Shaping a nanobody to fit a YCII-related protein

How can a binder cover the greasy side chains of a protein surface while accommodating the charged ones around them? That is the problem posed by this YCII-related domain-containing protein from Harpellales, where leucine, methionine and valine lie on helices, strands and loops alongside lysine and glutamate.

Target sequence: MGEKTKKMFIAFIRDYTDSECLSRRMASLKPHLADVKKLMKSKVFHSGSVMLNDEGKLCGSIIYLNADSEQEVREIIEKDMFYKNNVWDKDSIIIQKVAIPRL

Starting nanobody: QVQLVESGGGLVQAGGSLRLSCTASGRLSGIYAIAWFRQAPGKEREFLATVLWKTGSAYYMDSVKGRFTISRDKGKNTVYLQMDSLKPEDTAVYYCTALDLGPFLRLYWGQGTQVTVSS

Structure prediction before any mutation:
Amino acid sequence: MGEKTKKMFIAFIRDYTDSECLSRRMASLKPHLADVKKLMKSKVFHSGSVMLNDEGKLCGSIIYLNADSEQEVREIIEKDMFYKNNVWDKDSIIIQKVAIPRL
Amino acid sequence: QVQLVESGGGLVQAGGSLRLSCTASGRLSGIYAIAWFRQAPGKEREFLATVLWKTGSAYYMDSVKGRFTISRDKGKNTVYLQMDSLKPEDTAVYYCTALDLGPFLRLYWGQGTQVTVSS
């Protein structure tokens, strides 16, 4: 019983669109990646992608997380330096419980 | 994989100028941006400026706007940091960084070049 059955969630998050967002993203990138590595070790972080718009520019993040609840996912997102430093648009966050099909 | 080599560092008097170069080699097809960071003694590494590889668009931290200019020459696979009106507070190791968006996101770092601004 050392591990509970975790649920899986997707977080779909857009970046802010102001001209200074890339600077904030670059300034926050190292602590953001350090947090992701910690979440990978604890098996909370499953996988993720950066979002690109039609021009090929960074515009957001998609993250799959193992967690007990949507509230736990929100807390993880809110601790991230991309959230704290206004890289991630706080009003854009969509969290949905998911299951990944295996073929 | 991407290799980055910084050059152009050295000793300069306050008020002076230096131009740093960062030459990239290897698989460059996934490079999104190349950036400059610096780390002063006893301080955390800080972001200064970045240039988008495809367009040449430049972005700066407020602390260096007006004094530093980032640019790129795709023909030479090189990014420059022109540093003007240098102050002793600019003394640091300057690092070039590449953000690669190939099939996987990766950060590549150069080994750094020392800039020392004497008063």

Numbering is sequential along each chain, not by an antibody scheme. Structures and effects alike are computed rather than measured, with each effect found by comparing two predicted interfaces. Each candidate is made from and judged against the incumbent, the best design so far.

At the start, the binder's Phe47, Thr50, Leu52 and Tyr59 cover a target helix running through Leu22 and Met26, and binder Lys65 forms a salt bridge with target Glu20. CDR1 reaches the target loop around Leu58, while CDR3 meets target Leu29, Leu33, Val50 and Leu58.

1. What does T55S/F104Y/L105M do? Result: Predicted binding is essentially unchanged, and the starting design stays. Binder positions 55 in CDR2 and 104 in CDR3 make no lasting contact before or after. At CDR3 position 105, leucine rests on target Val50 whereas methionine rests on target Leu33, apparently an even exchange of hydrophobic partners.

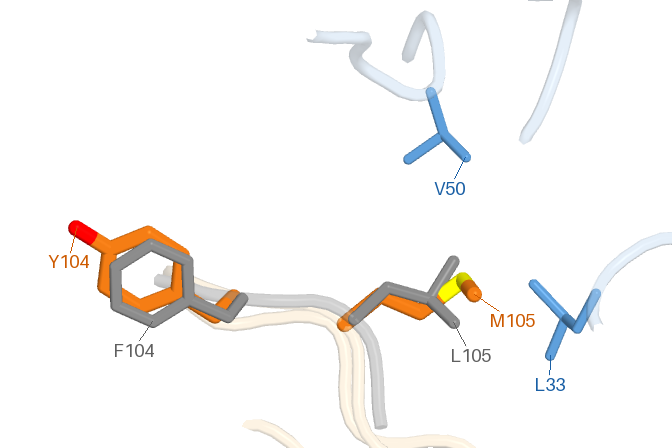
L105M and F104Y near target Leu33 and Val50, with old side chains gray, new ones orange and target residues blue. In every panel, a dashed line is a polar contact in that particular model; the text counts only contacts that most of the models share.

2. How does Y32L/A58T/L99F compare? Result: It scores far below the incumbent and cannot be placed reliably on the target. Binder Tyr32 in CDR1 had lain against target Lys57 and Leu58, hydrogen-bonding to the Leu58 backbone, which a leucine side chain cannot do. Binder Ala58 had no stable contact, and binder Leu99 only grazed target Met26, Leu29 and Leu58. Losing the tyrosine is a plausible cause, though crowding by phenylalanine is also possible.

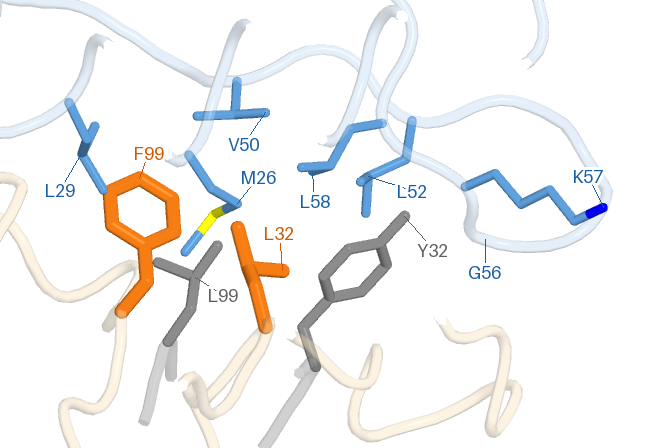
Y32L and L99F with target Met26, Leu29, Lys57 and Leu58.

3. What happens with L105M alone? Result: The candidate scores about level with the incumbent and is not kept. This CDR3 side chain again trades target Val50 for Leu33. Leucine and methionine are similar in size and both nonpolar, which probably makes them interchangeable here.

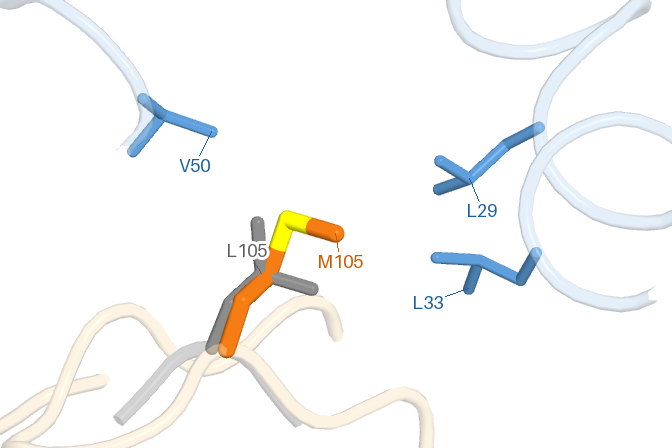
L105M beside target Leu29, Leu33 and Val50.

4. What about A33V/F104Y/L105M? Result: The modelled interface improves, and this becomes the incumbent. In CDR1, binder Val33 reaches target Met26, which alanine did not, and framework Phe37 joins it there. Binder Tyr104 still has no regular partner, and Met105 keeps the contact with target Val50. Since both CDR3 mutations appeared in the neutral first candidate, valine's extra nonpolar bulk is the likeliest explanation, although A33V is not tested alone.

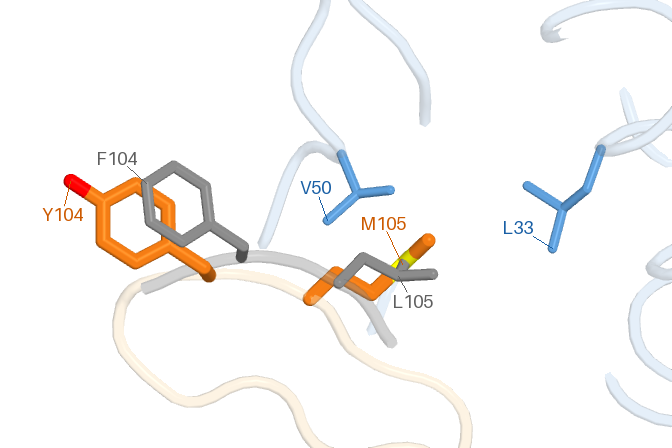
L105M and F104Y with target Leu33 and Val50.

5. How does Y32F/L52F/L101A fare? Result: It underperforms severely in silico, with no trustworthy binding arrangement. Phenylalanine keeps the ring of binder Tyr32 but lacks its hydroxyl. CDR2 Leu52, which touched target Leu22, grows bulkier, while CDR3 Leu101, which touched target Leu58, shrinks. Any of these could unsettle the fit.

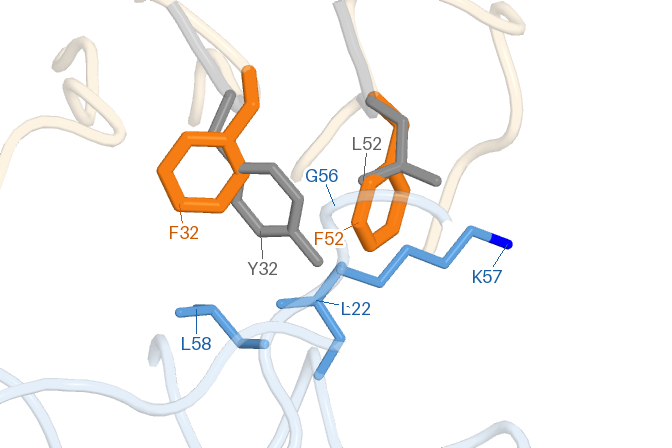
Y32F and L52F, overlaid on the earlier pose, with target Leu22, Gly56, Lys57 and Leu58.

6. What follows from Y32W/Y59F/L101N? Result: The modelled interface deteriorates sharply, leaving the binder's position uncertain. Tryptophan changes the size and hydrogen-bonding geometry of the binder ring beside target Lys57 and Leu58. CDR2 Tyr59, against target Leu22, loses its hydroxyl, and a polar amide replaces the leucine that covered target Leu58. Their separate effects cannot be distinguished.

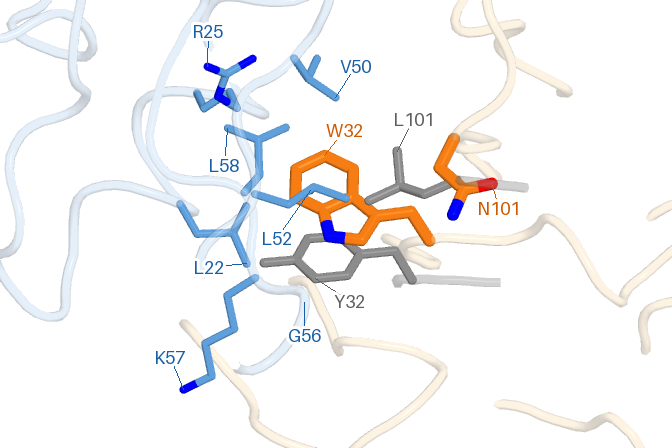
Y32W and L101N with target Leu22, Val50, Lys57 and Leu58.

7. Where does Y32Q/Y59S/L101P rank? Result: It scores far below the incumbent, and no dependable complex emerges. The binder gives up the rings that lay against target Leu22, Lys57 and Leu58, and proline constrains CDR3 where leucine met target Leu58. Smaller polar side chains probably cover these surfaces poorly.

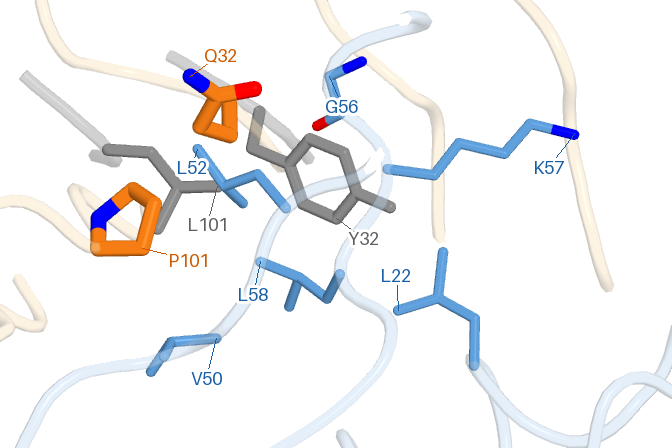
L101P and Y32Q with target Val50, Leu52, Lys57 and Leu58.

8. What is the effect of T50I/L101F? Result: The pair is expected to reduce affinity greatly, and the docking becomes unreliable. Binder Thr50 in CDR2 had touched target Leu22, and binder Leu101 target Leu58. Both replacements are larger and hydrophobic, so a lack of room may outweigh their chemical match to leucine.

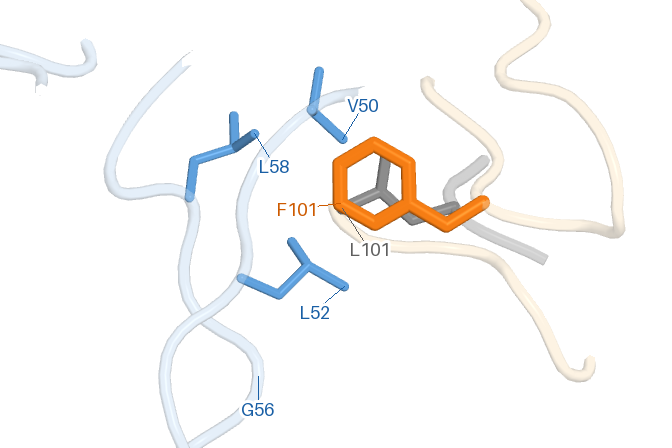
L101F among target Val50, Leu52, Gly56 and Leu58.

9. How do the CDR1 mutations Y32L/A35T perform? Result: Predicted binding is greatly reduced, with no settled placement. Threonine enlarges binder Ala35, which only brushed target Met26, and leucine again displaces the tyrosine bonded to target Leu58. Candidate 2 shares Y32L and the same outcome, which strengthens suspicion of that mutation without proving it responsible.

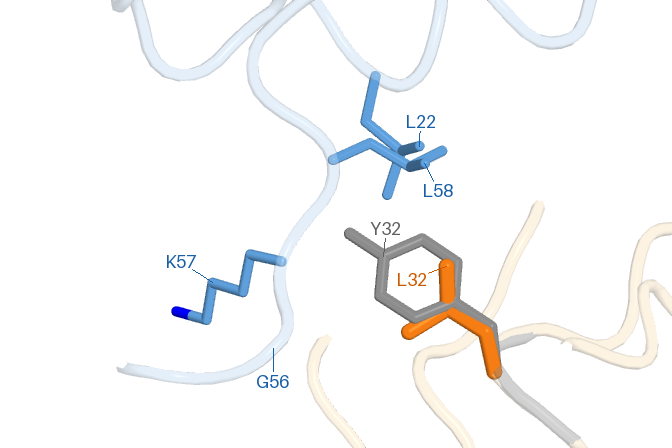
Y32L, overlaid on the earlier pose, with target Leu22, Gly56, Lys57 and Leu58.

10. What does L52M/Y59S/L101S do? Result: The candidate scores far below the incumbent. Both CDR2 positions leave target Leu22: binder Met52 lies against target Lys57, and binder Ser59 hydrogen-bonds to target Ser23. Binder Ser101 lets go of target Leu58 and finds no replacement. The new contacts seem not to repay the lost hydrophobic cover.

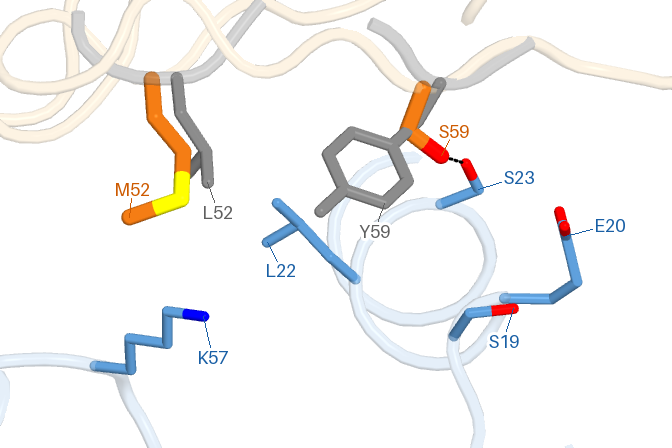
Y59S and L52M with target Leu22, Ser23 and Lys57.

11. What happens with P103D? Result: It outperforms the incumbent in silico and replaces it. Neither proline nor aspartate at this CDR3 position holds a contact with the target, so the effect appears indirect, perhaps through a freer loop backbone. Binder Leu99 now rests on target Leu29, and the backbone of framework Tyr60 hydrogen-bonds to target Ser23. The gain comes even though binder Phe37 leaves target Met26 and binder Asp62 approaches the similarly negative target Glu20.

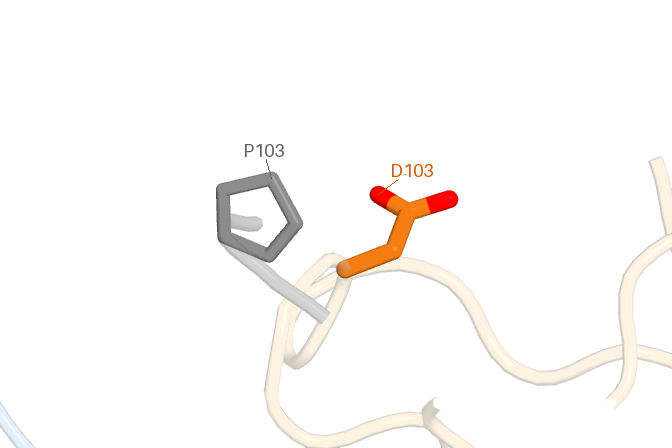
P103D, with the old binder overlaid on the new pose and no target residue near enough to draw.

12. How does Y32D/L52W compare? Result: The modelled interface deteriorates badly, and the binder has no convincing position. Aspartate might seem suited to target Lys57, but it is too short to mimic binder Tyr32 across Lys57 and Leu58. Tryptophan may also crowd the spot where binder Leu52 met target Leu22.

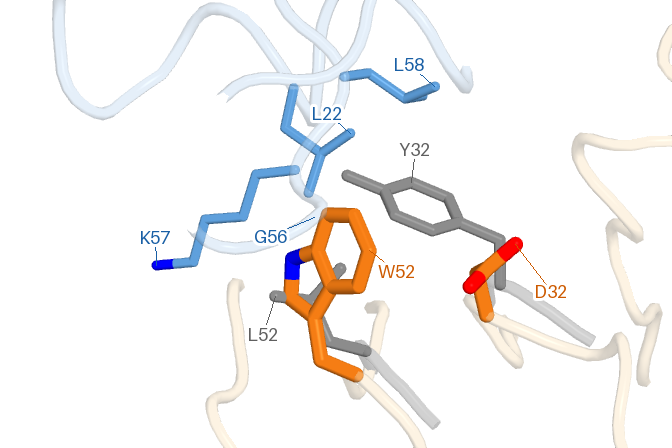
Y32D and L52W with target Leu22, Gly56, Lys57 and Leu58.

13. What about Y104D/L107N in CDR3? Result: Predicted binding is much reduced. In the current incumbent, binder Tyr104 hydrogen-bonds to target Arg25 and covers Leu29, Leu33 and Val50, whereas aspartate keeps none of this. Binder Asn107 only skims target Leu29 and Leu33, where leucine sat firmly. Elsewhere, binder Tyr60, Leu99 and Leu101 lose their contacts with target Ser23, Leu29 and Leu52, respectively. Small polar groups appear ill suited to this greasy patch.

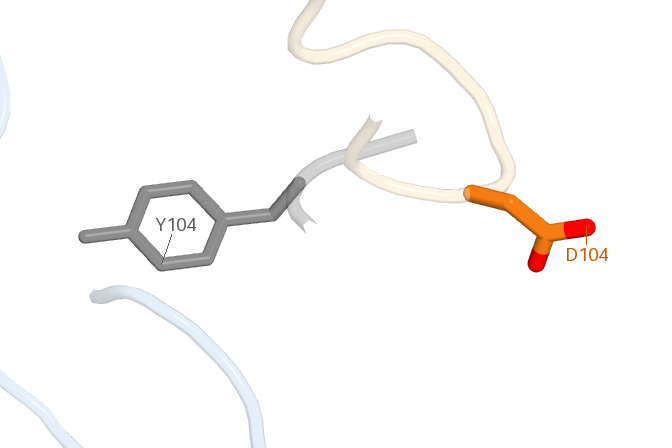
Y104D, with the old binder overlaid on the new pose and no target residue within drawing range.

14. How does L99P/L101V fare? Result: The pair is expected to enhance affinity and is carried forward. In CDR3, binder Pro99 keeps target Leu29 and adds Met26, while binder Val101 shifts from target Leu52 and Leu58 to Val50. Binder Tyr32 leaves target Lys57 and Leu58, hydrogen bond included, for target Leu52 and Gly56, and binder Leu52 takes up target Lys57. Compact nonpolar residues may let the loops settle differently, though neither mutation can be credited alone. The original Tyr32 hydrogen bond is evidently dispensable in this arrangement.

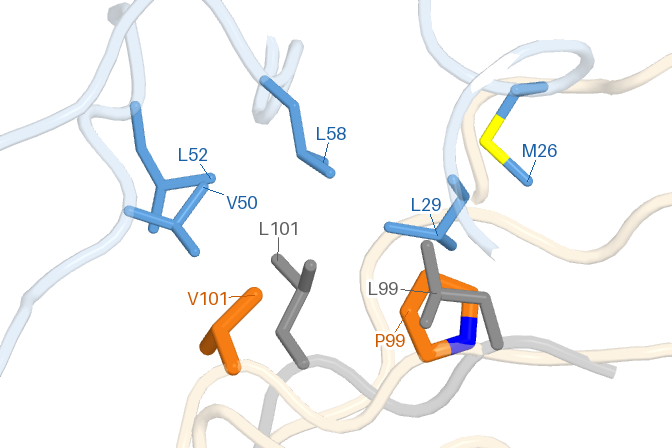
L101V and L99P with target Met26, Leu29, Val50, Leu52 and Leu58.

15. What is the effect of Y32N/L52V? Result: The candidate scores below the incumbent. Binder Asn32 still touches target Leu52 and hydrogen-bonds to the backbone of Gly56, which the tyrosine had lain against. Binder Val52 retains target Lys57. With the partners preserved, the contacts do not readily explain the decline, although both side chains offer less surface.

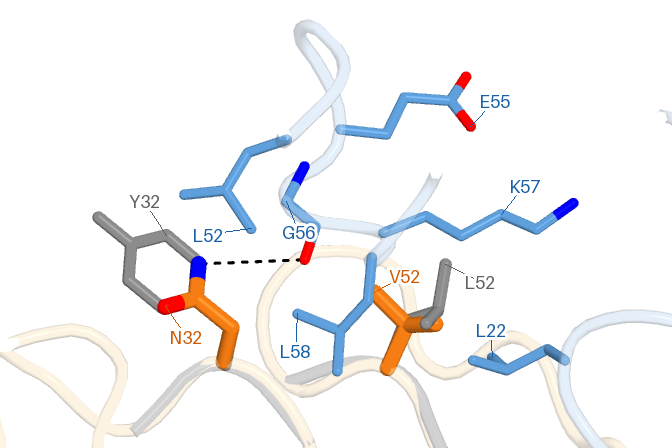
Y32N and L52V with target Leu52, Gly56 and Lys57.

16. Where does Y59L/Y104L rank? Result: It underperforms heavily in silico, and its placement is unresolved. Binder Tyr59 had spanned target Leu22 and Lys57. Binder Tyr104 had by now settled among target Leu33, Val36, Phe45, Gly48, Ser49 and Ile63, hydrogen-bonding to His32. Leucine is hydrophobic but lacks the flat ring and hydroxyl, which probably matter at one or both positions.

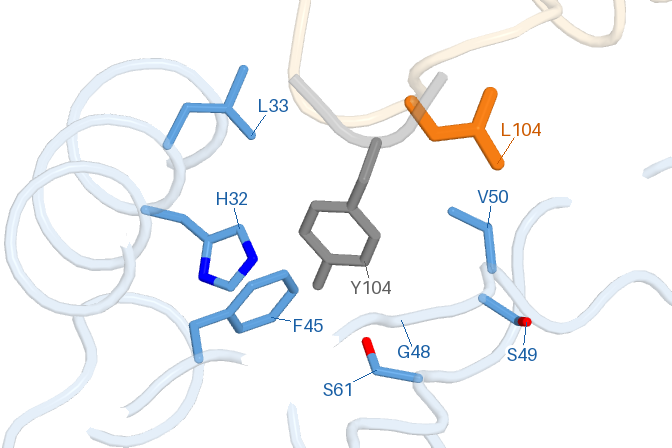
Y104L, overlaid on the earlier pose, with target His32, Leu33, Phe45, Gly48 and Ser49.

The best design overall is candidate 14, carrying A33V/L99P/L101V/P103D/F104Y/L105M. It scores far above the start, and its interface is predicted with confidence.

Final nanobody: QVQLVESGGGLVQAGGSLRLSCTASGRLSGIYVIAWFRQAPGKEREFLATVLWKTGSAYYMDSVKGRFTISRDKGKNTVYLQMDSLKPEDTAVYYCTAPDVGDYMRLYWGQGTQVTVSS

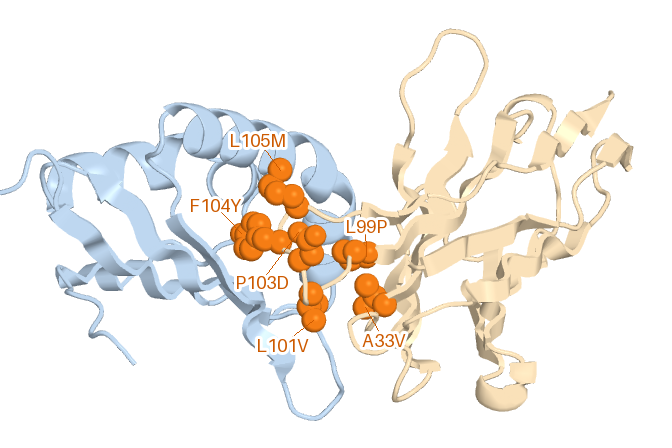
The final complex, with the target pale blue, the binder pale orange and side chains that differ from the start as orange spheres.

What does this target want from a binder? The predictions favor close nonpolar cover of its helical surface. Binder Phe47, Thr50 and Tyr59 cover the stretch from target Leu22 to Ala27, compact Val33 and Pro99 meet target Met26, and Val101 meets target Val50. Binder Tyr104 supplies a ring for the hydrophobic pocket and a hydrogen bond to target His32. Beside it, binder Met105 covers target Leu33, Val36, Lys37 and Met40, and binder Leu107 covers target Leu29 and Leu33.

At the edges, the predictions favor keeping binder Tyr32 and Leu52 against the target's Leu52 to Lys57 segment, the Lys65 salt bridge to target Glu20, and aspartate at the non-contacting binder position 103. They disfavor replacing binder Tyr32, Tyr59 or Tyr104, putting small polar groups at 101 or 107, and adding bulk at 50, 52, 99 or 101. Those cautions all come from combined mutations, so each is less certain for any single position.